An antibody Fv against a Holliday junction resolvase

The surface covered by this antibody lay mainly along the C-terminal stretch of a Holliday junction resolvase from Streptomycetaceae. It ran from acidic side chains into a nonpolar tail, with arginine-bearing loops nearby.

Target sequence: MTRSNYARGRDLEHRVRSELREQGYEVLRTAGSKSKVDLVAIKPRQILFVQCKRSGALPPAEWNALWDLSAIAGAVPVLAEQLSRGRRYWRLTARKAIPGARQPMVELQLDELAGVPL

Starting Fv: VH: EVQLLESGGGLVQPGGSLRLSCAASGFTFIEFKMSWVRQAPGKGLEWVSSIWAYSDNSYYADSVKGRFTISRDNSKNTLYLQMNSLRAEDTAVYYCARLGAFPINSNALETVWGQGTTVTVSS VL: QAVLTQPASLSASPGASASLTCTLRSGIYVDVKNIYWYQQKPGSPPQYLLRYLSDSPKQQGSGVPSRFSGSKDASANAGILLISGLQSEDEADYYCMIIKKLRTVFGGGTKLTVL

The predicted pose of the binder on its target:
């Protein structure tokens, strides 16, 4: 139980990348510690911008950065969360205007998304 | 109101062919993956084939691969199943269904079934 | 090993509760799968009852009574359809379904008898 938060964060990102690839996405990883997005997942007619957070929560600044960048690119903003078994995915539905507000998001199952496999 | 209406079932001899149709209404058809599911008499539900949104990409159960072809005409909101080289074990009620793989921005994710059309393969 | 396993039959009395299970094969985790439930009466197409992923809103089909509910038993790796206050019209076949690697997979179905 001495693994760093950095190592645990990299483990989640790796697992999310693998799950996205199993669903037919082409997946690109961003570089650098200040990236607004951890992964870019691409299918025909669908681009996901994915942020991985073990807690399933983003502070307003990080939330809105993901939201705004996704809007510019025409991508879907996605938050990936770690469960005891597996991962849970959320589509952001609005900006997070006020600290402490509930996170405007809906649960997303990747297997159920419409699209064309690569 | 979402509706799926199948047609084209009937009696056919082994080795024959049939084409099933499914008229869809009440939703933006091109945005949804569409499926055929069959049920042999006294048996459970068996997935047959699906066709993706926006394309001709399709998937088949091993039992029908190479004999059946799923297609869609998005201008007519119609799903098709061309069934060739029919066998007695293909005898079933065939359902058109809008199952999973919904548009990413959709919040209303009910699955929808048609009434079914009966295919009987016998001498 | 079947991907989804359902008991072939289940009996329960009017007014009681029935718990229908849908067990996923080892290596597929119920925790992260939508479990879809369908009711089918003789001579009719399947009817959508509900789906359950987690405590998400709008999981119930239109016109489906609130006595139908979904849950999961993670220790058994199973989806559960709970029917409380059983009525004679609940006698039917019940199917579970998941989507796995873009393919649709049905369970074998459970015949519920209300005695």
């Amino acid at each position: 139980m001495t693994r760093s938060n950095y190592a645990r964060g990299r483990d989640l990102e790796h697992r999310v990348r693998s799950e996205l690839r199993e669903q037919g996405y082409e997946v690109l990883r961003t570089a650098g510690s200040k990236s607004k997005v951890d992964l870019v997942a691409i299918k025909p007619r669908q681009i996901l911008f994915v942020q991985c957070k073990r807690s399933g929560a983003l502070p307003p600044a990080e939330w809105n950065a993901l939201w705004d960048l996704s809007a510019i690119a025409g991508a879907v903003p996605v938050l990936a969360e770690q469960l005891s078994r597996g991962r849970r995915y959320w589509r952001l539905t609005a900006r997070k205007a006020i600290p402490g507000a509930r996170q405007p998001m809906v649960e997303l199952q990747l297997d159920e998304l419409a699209g064309v496999p690569l | 109101e979402v509706q799926l209406l199948e047609s084209g079932g009937g009696l056919v001899q082994p080795g024959g062919s049939l084409r099933l149709s499914c008229a869809a209404s009440g939703f933006t058809f091109i945005e949804f993956k569409m499926s055929w599911v069959r049920q042999a008499p006294g048996k459970g539900l068996e997935w047959v084939s699906s066709i993706w949104a926006y394309s001709d990409n399709s998937y088949y159960a091993d039992s029908v691969k190479g004999r059946f072809t799923i297609s869609r005409d998005n201008s007519k909101n119609t799903l098709y199943l061309q069934m060739n080289s029919l066998r007695a074990e293909d005898t079933a009620v065939y359902y058109c269904a809008r199952l999973g793989a919904f548009p990413i921005n959709s919040n209303a994710l009910e699955t929808v079934w048609g009434q079914g059309t009966t295919v009987t393969v016998s001498s | 090993q079947a991907v989804l396993t359902q008991p072939a039959s289940l009996s329960a009395s009017p007014g009681a509760s029935a718990s229908l299970t849908c067990t996923l094969r080892s290596g597929i985790y119920v925790d992260v799968k939508n479990i879809y439930w369908y009711q089918q009466k003789p001579g009719s197409p399947p009817q959508y009852l509900l789906r359950y992923l987690s405590d998400s809103p709008k999981q119930q089909g239109s016109g489906v009574p609130s006595r139908f509910s979904g849950s999961k038993d993670a220790s058994a790796n199973a989806g559960i359809l709970l029917i409380s206050g059983l009525q004679s019209e609940d006698e039917a076949d019940y199917y579970c379904m998941i989507i796995k690697k873009l393919r649709t997979v049905f369970g074998g179905g459970t015949k519920l008898t209300v005695l």

All structures and binding outcomes were predicted by computer, and none was measured. Numbering is sequential along each chain. Antibody residues are marked VH or VL, and unmarked residues belong to the target. Each design was built on and compared with the current lead, initially the starting Fv.

VH G100E in CDR-H3 with VL I99V in CDR-L3 gave a predicted loss. VH Gly100 had made no lasting contact, while VL Ile99 had rested against Asp111. The new complex could not be modelled reliably, leaving the cause open.

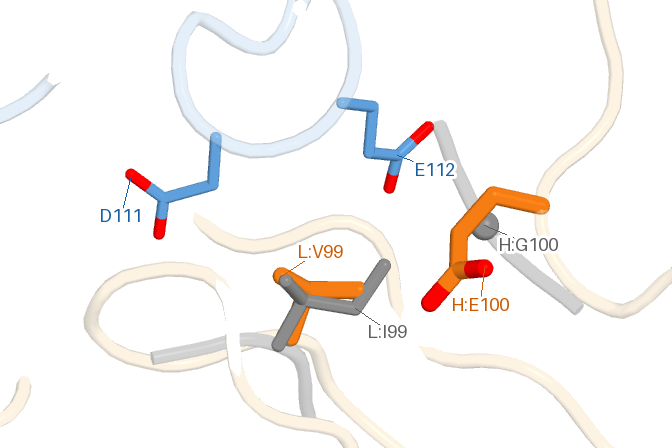
VH G100E and VL I99V near Asp111 and Glu112, with old side chains gray, new ones orange and target residues blue. Throughout, dashed lines are the polar contacts of just the one model drawn; the text counts only contacts that most of the models share.

VH I104P in CDR-H3 left predicted binding about the same. Proline kept the isoleucine's contacts with Val76 and Leu113 but not Leu108, suggesting that partial coverage of this nonpolar patch sufficed.

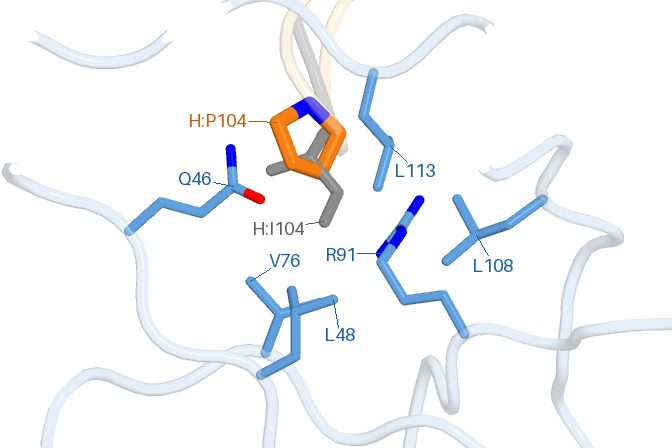
VH I104P beside Val76, Leu108 and Leu113.

VL D31R and N34L in CDR-L1, with VL S54T in CDR-L2, brought a large predicted loss. The original residues had formed, respectively, a salt bridge to Arg85, hydrogen bonds to Gln109 and Glu112, and a hydrogen bond to Glu107. No dependable pose emerged, but arginine facing arginine and leucine among polar groups were both plausible liabilities.

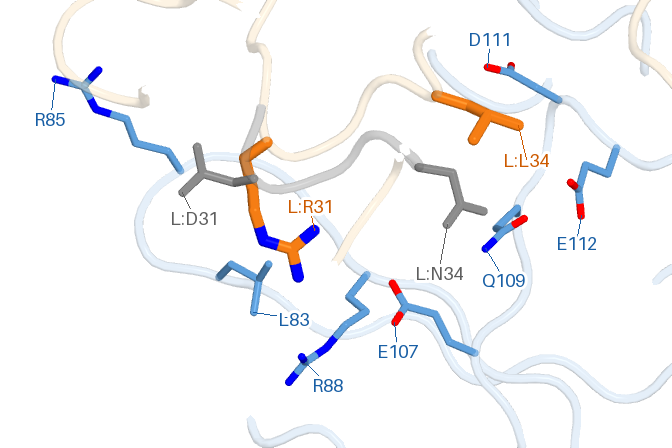
VL D31R and N34L near Arg85, Gln109 and Glu112.

With VH N57F in CDR-H2, the prediction hardly moved. Phenylalanine lay against Val116 and Pro117, which asparagine had only grazed, and VH Trp52 gained a hydrogen bond to the Gly115 backbone. The added contact brought no evident benefit.

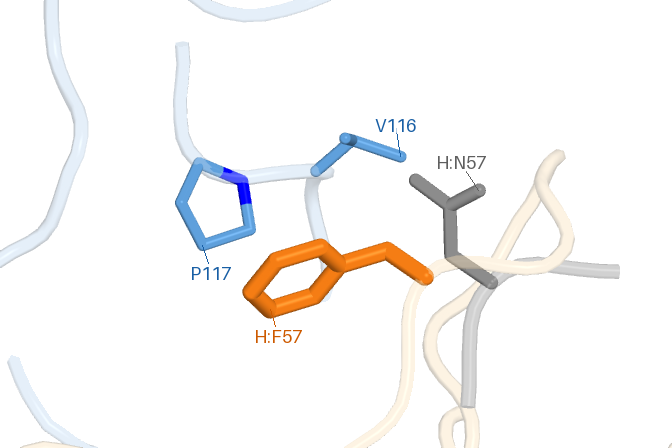
VH N57F beside Val116 and Pro117.

VL N34S with VL P57N in CDR-L2 produced a predicted gain and became the current lead. The smaller serine kept the hydrogen bond to Glu112 but gave up the one to Gln109. Asparagine bonded to the Glu107 backbone, whereas proline, which has no hydrogen-bond donor, had lacked a stable partner. Either substitution could have been responsible.

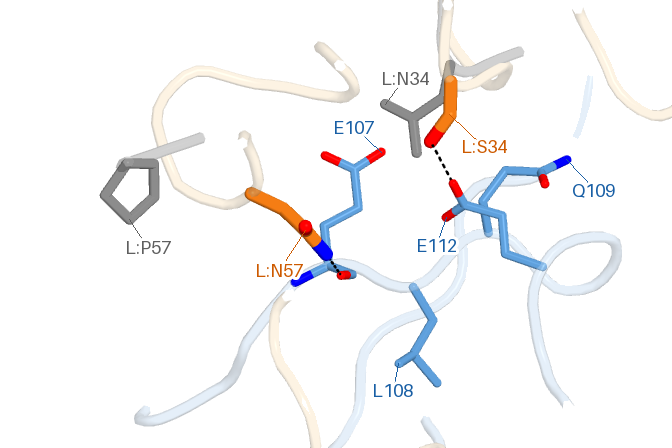
VL N34S and P57N near Glu107, Gln109 and Glu112.

VH A101L in CDR-H3 resulted in a predicted loss. Alanine had skimmed Glu112 through Ala114, whereas leucine brushed Gly115 and Val116. Neighbouring VH Phe102 lost its backbone hydrogen bonds to Glu112 and Ala114, so the bulkier residue may have shifted the loop along the tail.

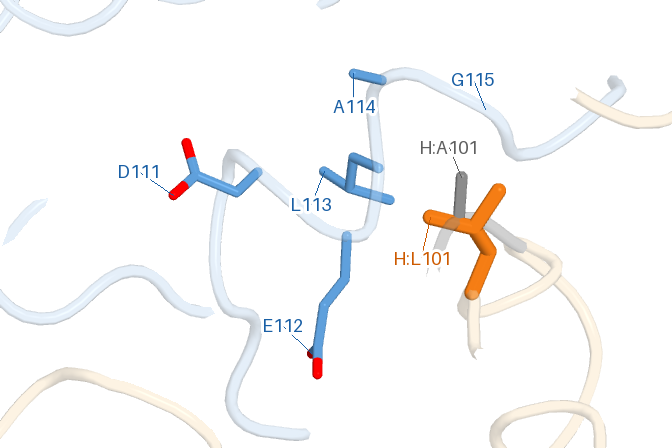
VH A101L alongside Asp111 through Gly115.

For VH F102Y in CDR-H3, VL R51T in the framework and VL L53K in CDR-L2, the outcome was a predicted loss. Tyrosine preserved the phenylalanine's contacts. Lysine paired with Glu107, but the hydrogen bonds from VL Ser54 and VL Asn57 to that residue disappeared. Threonine forfeited the arginine's salt bridge to Glu112, a plausible cost that was not tested alone.

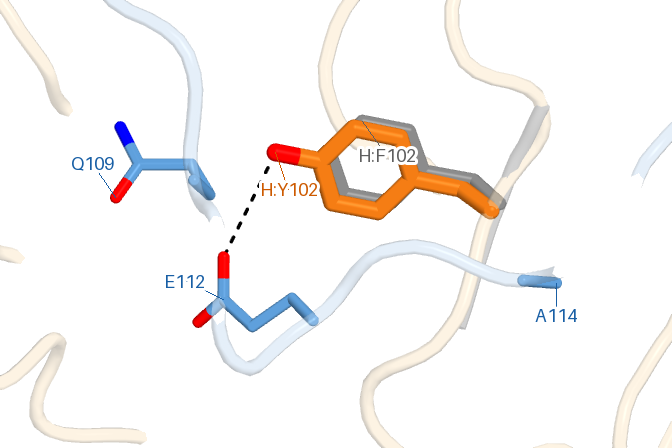
VH F102Y near Gln109, Glu112 and Ala114.

Combining VH A101V with VL I99L made no appreciable predicted difference. Valine, like alanine, met the target only lightly. Leucine retained the contact with Asp111 and also reached Glu112.

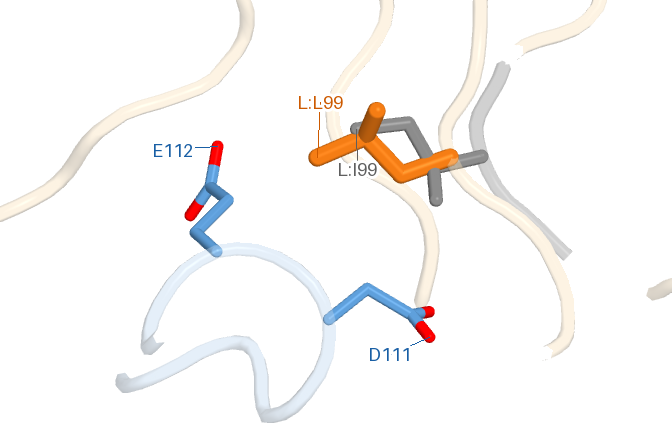
VL I99L beside Asp111 and Glu112.

VL L102Y in CDR-L3 led to a predicted loss. Leucine had leaned on Gln23, while tyrosine spread across Glu22 through Gly24 and hydrogen-bonded to the backbone there. Although VL Leu53 lost touch with Leu108, the contacts did not readily explain the result.

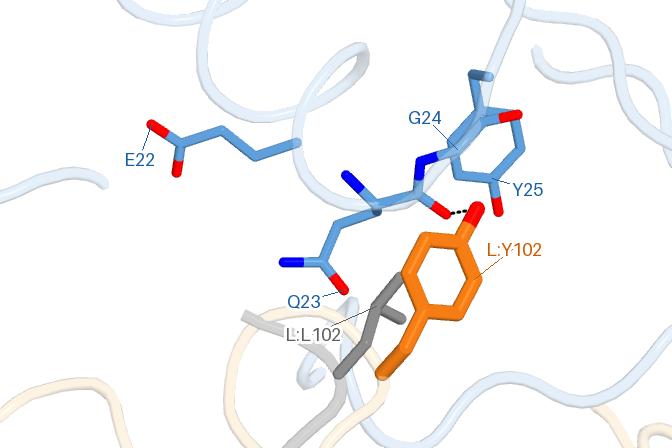
VL L102Y beside Glu22, Gln23 and Gly24.

VH I104R with VL S34A came out roughly level with the current lead. Arginine abandoned the patch around Val76 and Leu113, and alanine replaced serine's bond to Glu112 with a backbone bond to Gln109. The backbone bonds of VH Phe102 also vanished, so their loss did not always carry a predicted penalty.

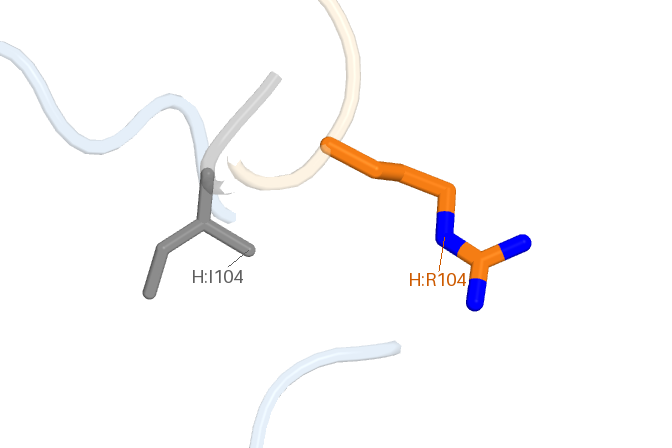
VH I104R, with the old binder laid onto the new pose and no target residue close enough to draw.

VH F102R, VL D31E and VL L53I together yielded a predicted gain and were carried forward. Arginine kept the backbone bonds to Glu112 and Ala114, glutamate kept the salt bridge to Arg85, and isoleucine retained only Gln109 among the leucine's partners. Elsewhere, VL Arg51 settled against Glu112. Extra positive charge near this acidic stretch may have helped, although VH Arg102 formed no salt bridge and no substitution was isolated.

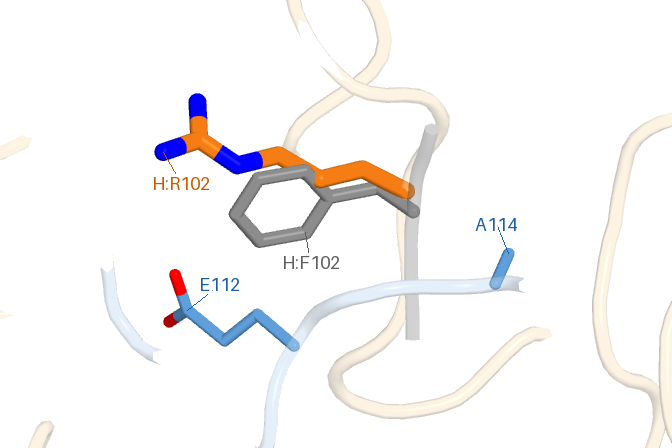
VH F102R beside Glu112 and Ala114.

VH K33Y in CDR-H1 and VH W52D in CDR-H2 were together about neutral in the prediction. Aspartate surrendered most of the tryptophan's contact with Lys43, Ala114 and Gly115, while tyrosine sat more closely on Ala114 than lysine had. One aromatic ring may have compensated for the other.

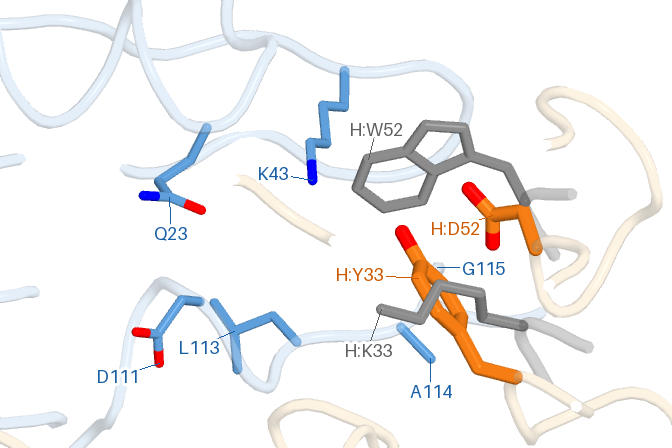
VH K33Y and W52D near Lys43, Ala114 and Gly115.

Introducing VH I104E, VL V32Y in CDR-L1 and VL I53T caused a large predicted loss. VH Ile104 had touched Val76, Arg91, Leu113 and Leu118, VL Val32 had met Gly86, and both VL residues had engaged Gln109. The model could not place this design with confidence, so no single cause could be assigned.

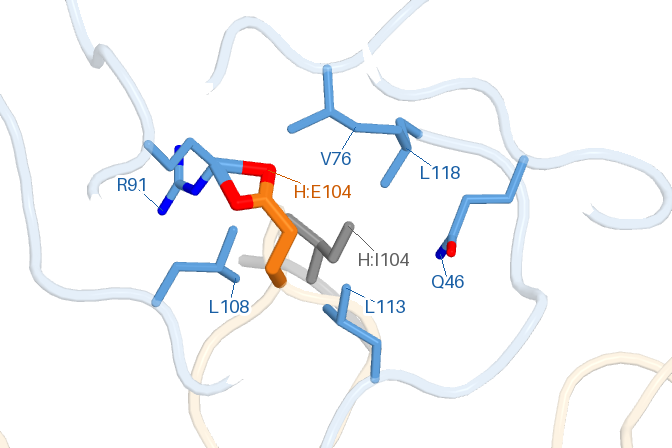
VH I104E near Val76, Arg91, Leu113 and Leu118.

VH E31I in CDR-H1, with VL Y29W and V32Y in CDR-L1, also showed a large predicted loss. The first two positions kept their contacts. Tyrosine extended over Leu83, Arg85 and Gly86 but lacked valine's backbone bond to Gln109, and VL Asn77 lost its bond to Arg85. The larger rings may have crowded this target loop.

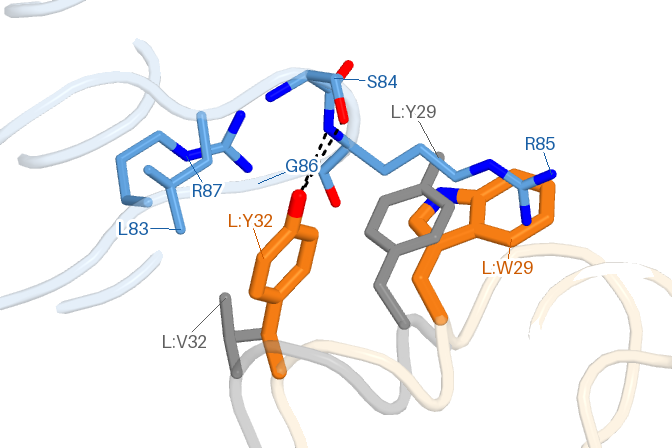
VL Y29W and V32Y beside Leu83 through Arg87.

VL S34D on its own gave a predicted loss. Where serine had hydrogen-bonded to Glu112, aspartate set one negative charge against another, and the salt bridge from VL Arg51 to Glu112 broke. Repulsion was the likely explanation.

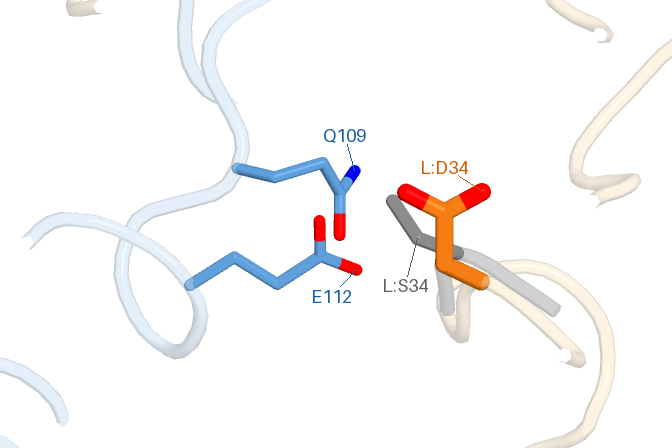
VL S34D beside Gln109 and Glu112.

VL I99L on its own gave a large predicted gain and became the current lead. Leucine lay against Asp111, as isoleucine had, while VH Ala101 closed onto Glu112 and Ala114 and VH Pro103 moved from Val116 to Pro117. The different branching may have let CDR-H3 seat better. Its earlier neutral showing could have reflected the accompanying VH A101V or the different lead.

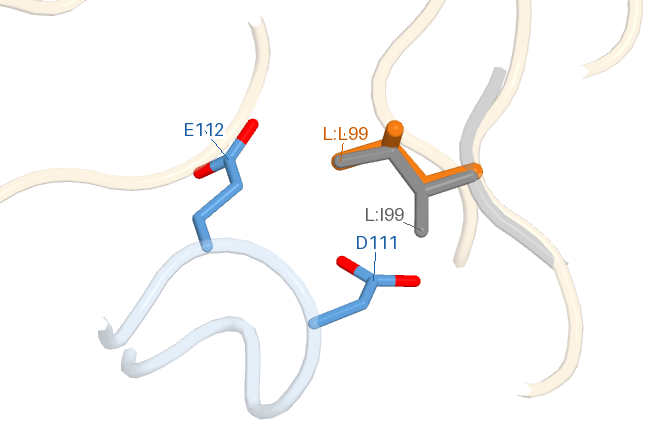
VL I99L near Asp111 and Glu112.

VH Y54G in CDR-H2 with VL V32T registered a large predicted loss. Glycine removed the ring that had covered Arg45 and Gly115, and neighbouring VH Ser55 parted from Pro44. Threonine engaged Gly86 and Gln109, whereas valine had sat loosely in this lead. The missing ring was a plausible cause, though the two effects were not separated.

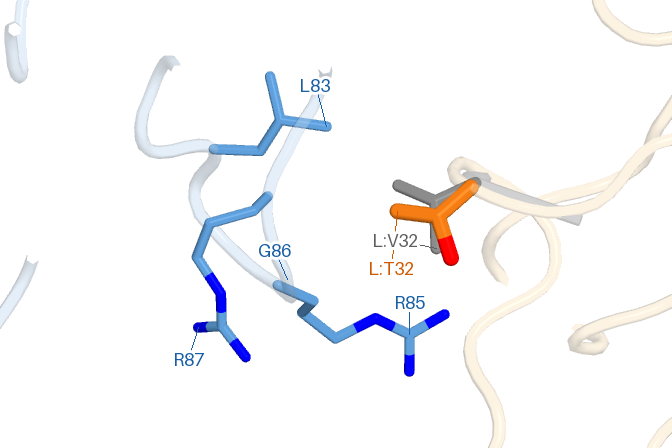
VL V32T near Leu83, Arg85, Gly86 and Arg87.

The best design overall carried VH F102R and VL D31E, N34S, L53I, P57N and I99L. It showed a large predicted gain over the start, with a confidently modelled interface.

Final Fv: VH: EVQLLESGGGLVQPGGSLRLSCAASGFTFIEFKMSWVRQAPGKGLEWVSSIWAYSDNSYYADSVKGRFTISRDNSKNTLYLQMNSLRAEDTAVYYCARLGARPINSNALETVWGQGTTVTVSS VL: QAVLTQPASLSASPGASASLTCTLRSGIYVEVKSIYWYQQKPGSPPQYLLRYISDSNKQQGSGVPSRFSGSKDASANAGILLISGLQSEDEADYYCMILKKLRTVFGGGTKLTVL

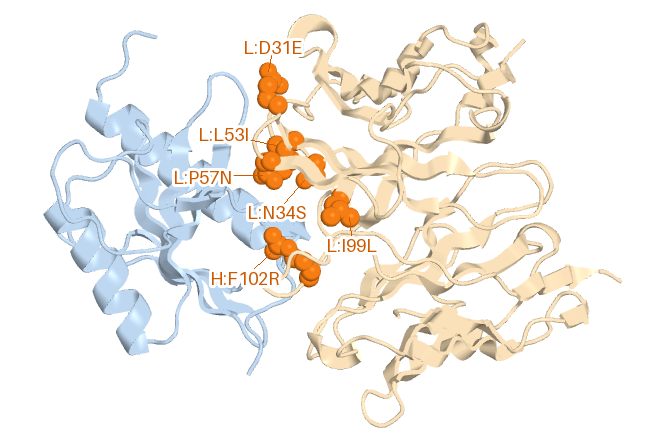
The final complex, with the target pale blue, the binder pale orange and side chains that differ from the start as orange spheres.

The predictions favored a binder that met the acidic stretch with positive charges and hydrogen-bond donors: VL Lys33 at Asp111, VL Asn57 at Glu107, and VL Ser34, VL Tyr36 and VL Arg51 around Glu112. An acidic residue at VL 31, with VL Tyr29 alongside, complemented Arg85. Leucine at VL 99 was the clearest single preference, though its benefit depended on context. CDR-H3 held the tail partly through backbone bonds, with alanine at VH 101 and arginine at VH 102. VH Ile104 covered the nonpolar patch but tolerated some replacement.

The predictions disfavored a negative charge at VL 34, leucine at VH 101 and tyrosine at VL 102. On the weaker evidence of combined substitutions, they also favored keeping VH Tyr54, VL Val32 and VL Arg51, and avoiding a positive charge opposite Arg85. Matching charge and shape appeared to count for more than simply adding contacts.